# Reshaping a minibinder against an archaeal 2TM protein

Our target is a small archaeal protein containing a 2TM domain, and our binder is a helical miniprotein of 90 residues.

Here is the target: MDDDQALRDRAYRIAEEKTGFYIHLAAFLFVNAGLWALWYFTSPDSFPWPVFVTGFWGFGLLMHGAGAFFGGRYTEALAEKEYRRLKEGRKP

And here is the starting binder: SLAARILRKLTIRNAIKTLKLMIKYLKAKKSGASKAELDAIPMEMIKVQIIHPILVAKVPIRNIERQAAGGGGEEEAEEEAEEEEEEANN

The site runs along the target's helices and is mostly hydrophobic. It offers aliphatic side chains such as V31, L35 and L38, and aromatic ones such as W49, F56 and W57, with polar groups from H24, T42, S43 and H64 among them. The binder lays its first two helices against this surface.

Every structure and outcome we discuss is a computer prediction, and none has been checked at the bench. Mutations are always in the binder, and we compare each mutant with the best design so far.

## A57S

We begin with A57S, and the mutant ranks lower. Alanine 57, on the binder's second helix, only grazes target M63, while serine rests against it more fully. More contact is evidently no guarantee of a better design. A hydroxyl may be a poor partner for methionine, but the contacts alone don't explain the drop. We keep the starting design.

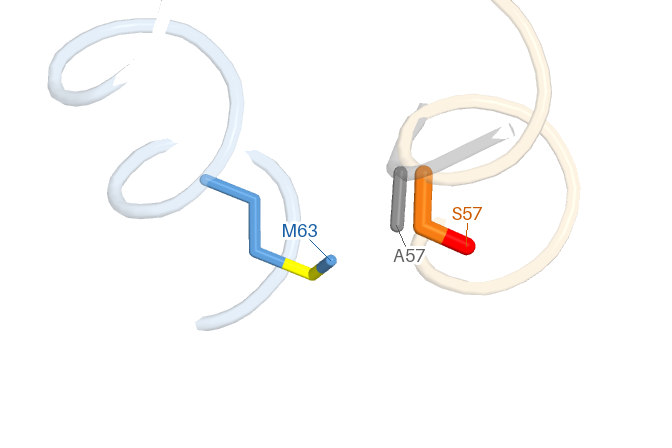
A57S beside target M63, with the old side chain in gray, the new one in orange and the target in blue. Only one of the repeated predictions is pictured each time, with dashes for its possible hydrogen bonds; the discussion ignores those that don't recur across predictions.

## A15L

A15L also ranks lower, so we leave it behind. On the binder's first helix, the small alanine sits against target W57. Leucine meets target V31 instead, and binder N14 picks up the tryptophan. Both side chains are hydrophobic, so size is the likelier problem: there may be too little room for leucine beside that ring.

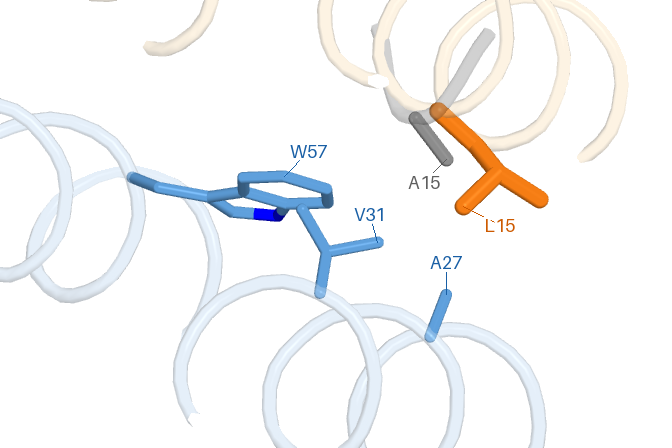
A15L with target A27, V31 and W57.

## K29H+P60V+E84I

With K29H+P60V+E84I, the design ranks higher. Histidine 29 does what lysine did, leaning on target T42 and hydrogen bonding to its backbone. Proline 60 had no lasting contact, whereas valine brushes target M63, H64 and G67. Position 84, on the third helix, stays off the interface. Elsewhere, binder N14 reaches target W57, and binder Q49 and P53 reach target F56.

Removing a proline could let the second helix settle better, but we can't assign the gain to any one mutation. All three go forward in the new best design so far.

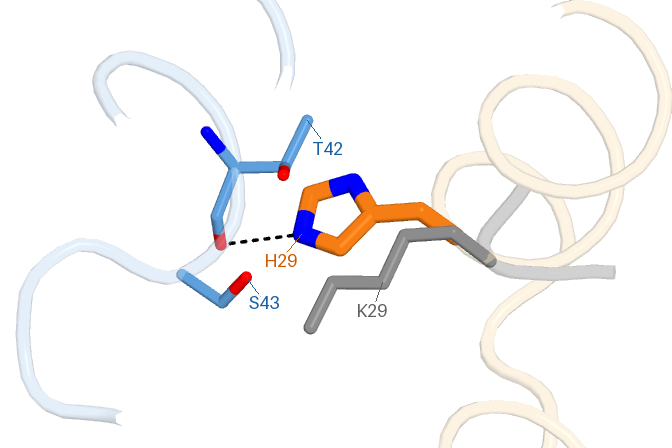
K29H with target T42 and S43.

## Y25P+P53E+Q67M

Y25P+P53E+Q67M ranks far lower, and we discard it. The mutant has no reliable predicted placement on the target, so we can only examine what it replaces. Binder Y25 lay against target L38, T42 and W49 and hydrogen bonded to S43. Binder P53 met target F56 and F59, and binder Q67 hydrogen bonded to target R13 and E17.

Each change is a plausible culprit. Proline strains a helix, glutamate brings charge to an aromatic patch, and methionine can't reproduce an amide's hydrogen bonds.

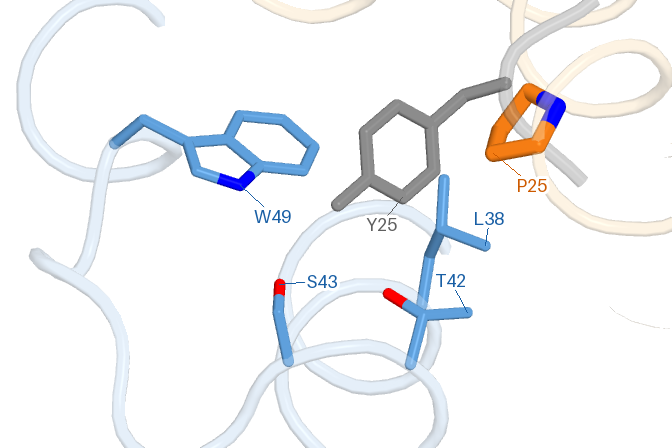
Y25P with target L38, T42, S43 and W49.

## I64F

For I64F, the ranking stays about level. Isoleucine, late in the binder's second helix, touches target G71 and Y74, and phenylalanine keeps only the tyrosine. This spot seems to accept an aromatic ring without rewarding it, so isoleucine stays.

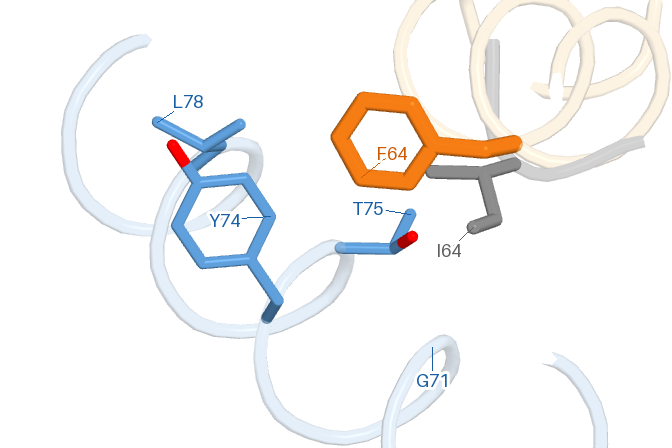
I64F with target G71, Y74, T75 and L78.

## M45P

The M45P mutant ranks lower and is set aside. Methionine extends from the binder's second helix to target L35 and W49, and proline holds on to neither. Binder T18 picks up target L35, but binder Q49 loses target W57. We have probably paid twice, giving up a flexible hydrophobic side chain and a backbone NH that can support the helix.

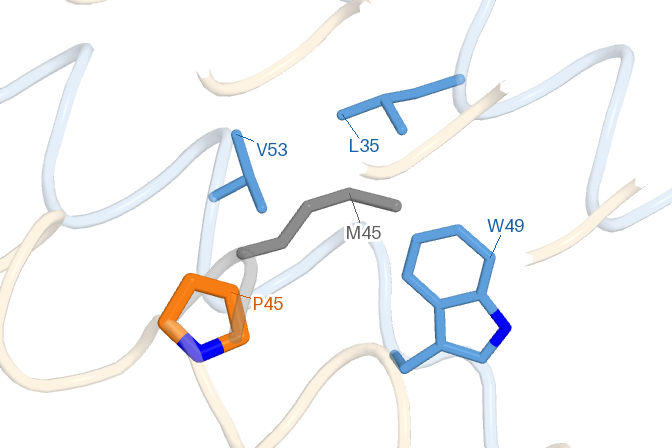
M45P with target L35, W49 and V53.

## L7S

Changing the binder by L7S gives a lower rank. Leucine, early in the first helix, lies against target H64, and the short, polar serine makes no stable contact. The effects spread: binder H52 loses its hydrogen bond to target H24, and binder N14 and Q49 let go of target W57 and F56, respectively, although binder I46 gains F56. Leucine may help seat the wider interface, and we retain it.

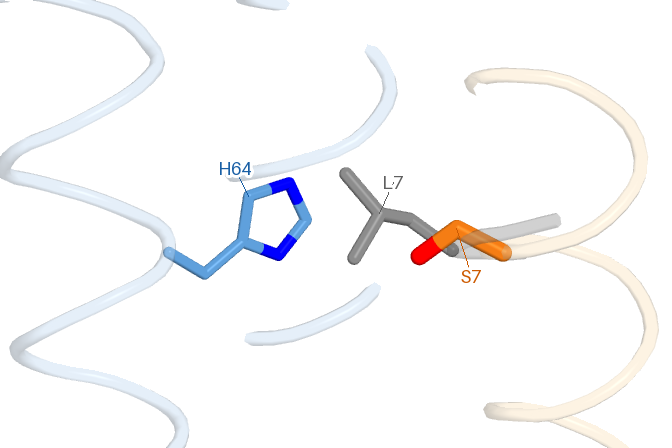
L7S beside target H64.

## I50V

I50V leaves the ranking essentially unchanged. Both side chains reach from the binder's second helix to target F56. Valine is one carbon smaller but still branched and hydrophobic, which appears to be enough. With nothing gained, we keep isoleucine.

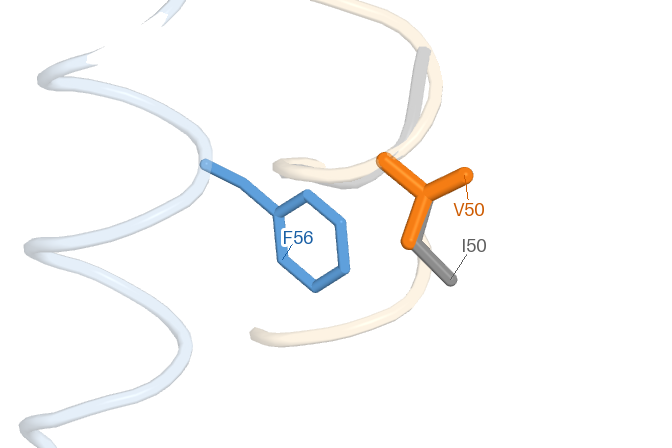
I50V beside target F56.

## S1Y+H29L+P53A

The mutant S1Y+H29L+P53A ranks far lower and goes no further. At the binder's tip, a backbone hydrogen bond to target E16 gives way to tyrosine resting on target R13. Leucine 29 still touches target T42, but its side chain has nothing to offer the backbone as a hydrogen bond. Alanine 53 only skims target F56, F59 and G60, where proline sat against both rings. Binder I46 gains target F56, while binder A15 loses target W57.

The lost hydrogen bonds are reasonable suspects, but this combination can't separate them from the change at 53.

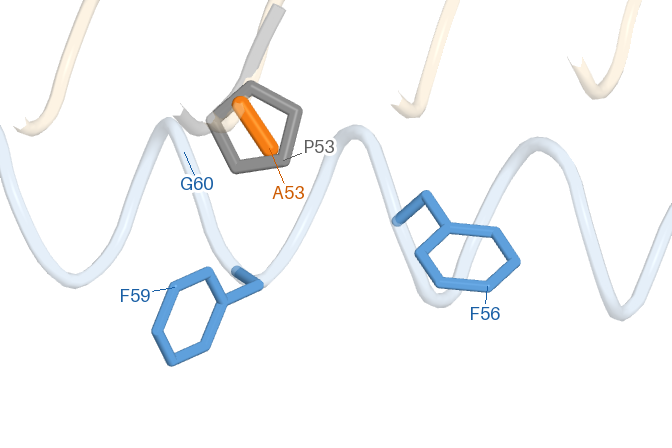
P53A with target F56, F59 and G60.

## V60I

V60I ranks about the same. Binder V60 lightly touches target M63, H64 and G67. The longer isoleucine makes firmer contact with M63, but binder I64 loses target G71. That looks like an even trade, and valine remains.

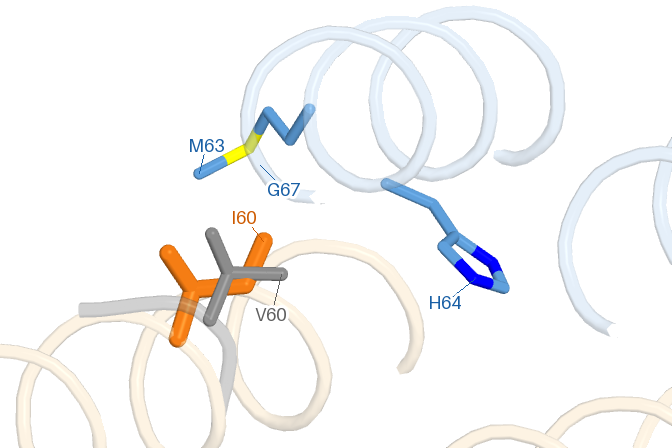
V60I with target M63, H64 and G67.

## T18W+Q49I+Q67R

T18W+Q49I+Q67R falls far lower in the ranking, so none of it is kept. The prediction finds no dependable arrangement for this complex. Beforehand, binder T18 met target V31 and W57, and binder Q49 lay across target V53, F56 and W57. Tryptophan could crowd the first spot, and isoleucine's branched shape may not suit the second. Arginine 67 also replaces a hydrogen bond partner of target R13 with a like charge. Any of these could contribute.

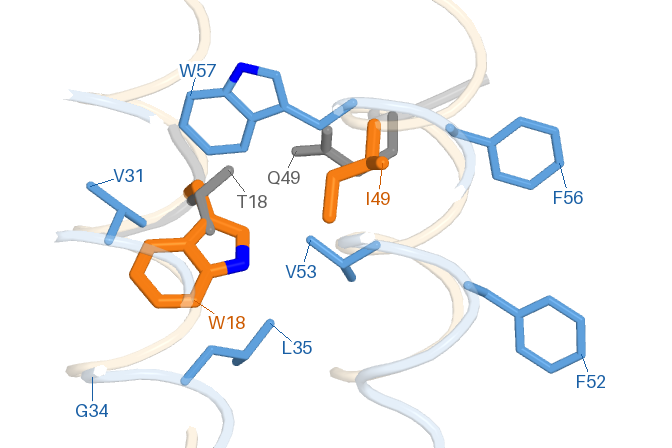
Q49I and T18W, laid onto the earlier design's pose, with target V31, G34, L35, F52, V53, F56 and W57.

## P53G

P53G ranks higher and becomes the best design so far. Proline sat against target F56 and F59, while glycine only lightly touches those rings and G60. Binder R8 now meets target I23 and binder I46 meets target F56, as binder N14 and A15 ease away from target W57.

Why would less side chain help? Glycine restores a backbone NH within the second helix and may let the helices fit together differently. That is an inference, since the contacts don't settle it. Alanine and glutamate also remove the proline, but we saw them only alongside other mutations, so their own effects are unknown.

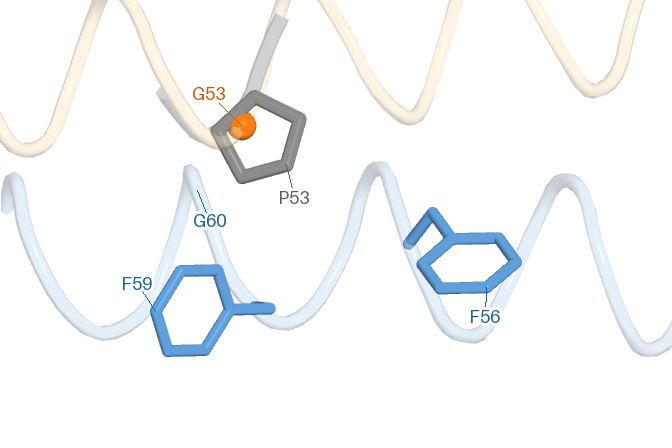
P53G with target F56, F59 and G60.

## A57S+I64F+G73D

On this glycine background, A57S+I64F+G73D ranks roughly level. Serine 57 keeps alanine's contact with target M63. Phenylalanine 64 just skirts target G71, Y74 and T75, where isoleucine sat against the first two. Position 73, in a binder loop, stays clear of the target, and binder N14 regains target W57. The set is tolerated, but we don't adopt it.

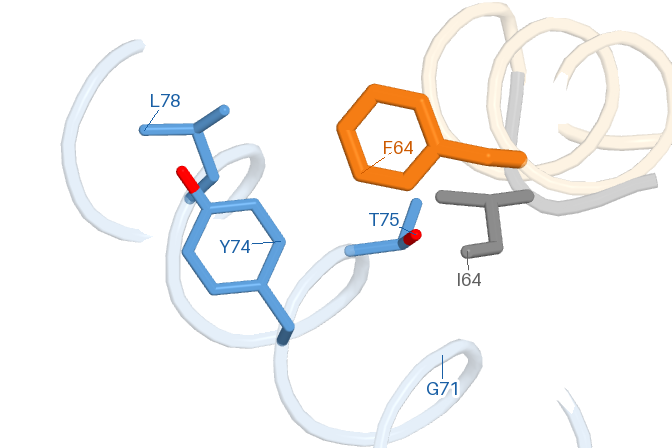
I64F with target G71, Y74, T75 and L78.

## A57S

Now A57S by itself makes no real difference to the rank. Either residue touches target M63, while binder N14 gains target W57 and binder Q67 loses its snug contact with target T75. This same mutation ranked lower in the starting design, so its cost seems to depend on the surrounding sequence. Alanine stays.

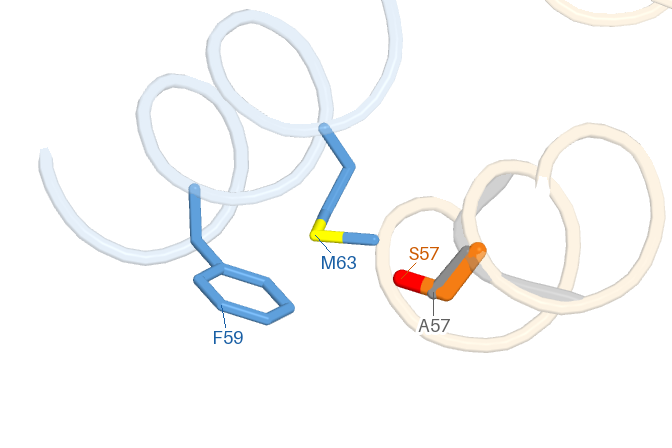
A57S with target F59 and M63.

## I54K

With I54K, the rank holds about steady. Neither residue at this second-helix position engages the target, though binder A57 gains contact with target F59. A charge is probably tolerated because it stays out of the interface. We keep isoleucine.

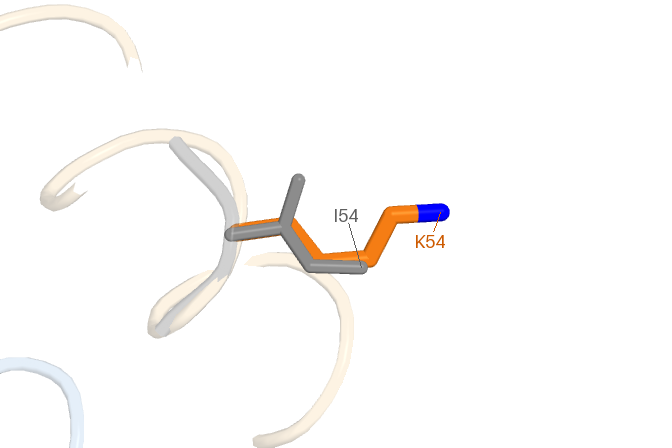
I54K, with no target residue close enough to be drawn.

## N14H+Y25Q+I64W

N14H+Y25Q+I64W ranks lower and is dropped. Histidine 14 sits against target W57, which asparagine only grazed. Tryptophan 64 trades target Y74 for A66 and G67 while keeping G71. Binder V60 gains target G67, and binder Q49 loses target F56. Glutamine 25 keeps target L38 but gives up W49 and the hydrogen bond to S43. Losing the tyrosine may outweigh the new contacts, although no mutant isolates it.

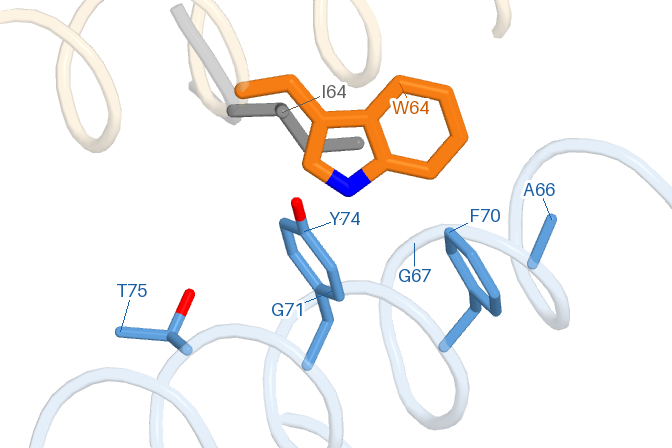
I64W with target A66, G67, F70, G71, Y74 and T75.

## The resulting design

Our best design overall is K29H+P53G+P60V+E84I. It ranks higher than the start, and its interface is predicted with confidence.

Its sequence is: SLAARILRKLTIRNAIKTLKLMIKYLKAHKSGASKAELDAIPMEMIKVQIIHGILVAKVVIRNIERQAAGGGGEEEAEEEAEEIEEEANN

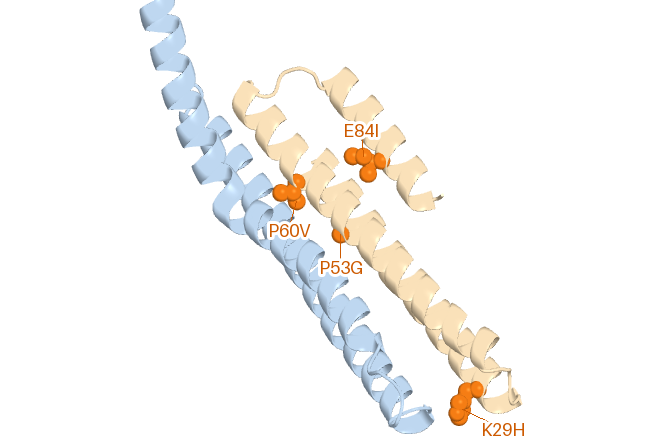
The whole final complex, with the target in pale blue, the binder in pale orange and the side chains that differ from the start as orange spheres.

## What this target wants

The predictions favor a long hydrophobic face with a few well-placed hydrogen bonds. The clearest single-mutation evidence supports binder L7 against target H64, binder M45 against target L35 and W49, a small residue at binder 15, and glycine over proline at binder 53. Isoleucine or valine serves at binder 50, facing target F56. Binder L19, M22, L26 and I46 extend this face in the model, though they were never varied.

With less certainty, because they changed only in combinations, the predictions favor binder Y25 for target W49 and S43, a hydrogen bond donor at binder 29 for the target T42 backbone, and keeping binder T18, Q49 and Q67. Binder H52 supplies a modelled hydrogen bond to target H24.

Binder position 54 accepts a charge, and modest hydrophobic swaps at 60 and 64 make little difference. What the predictions argue against is proline at binder 45, extra bulk at 15, and exchanging the leucine at 7 for a short polar side chain.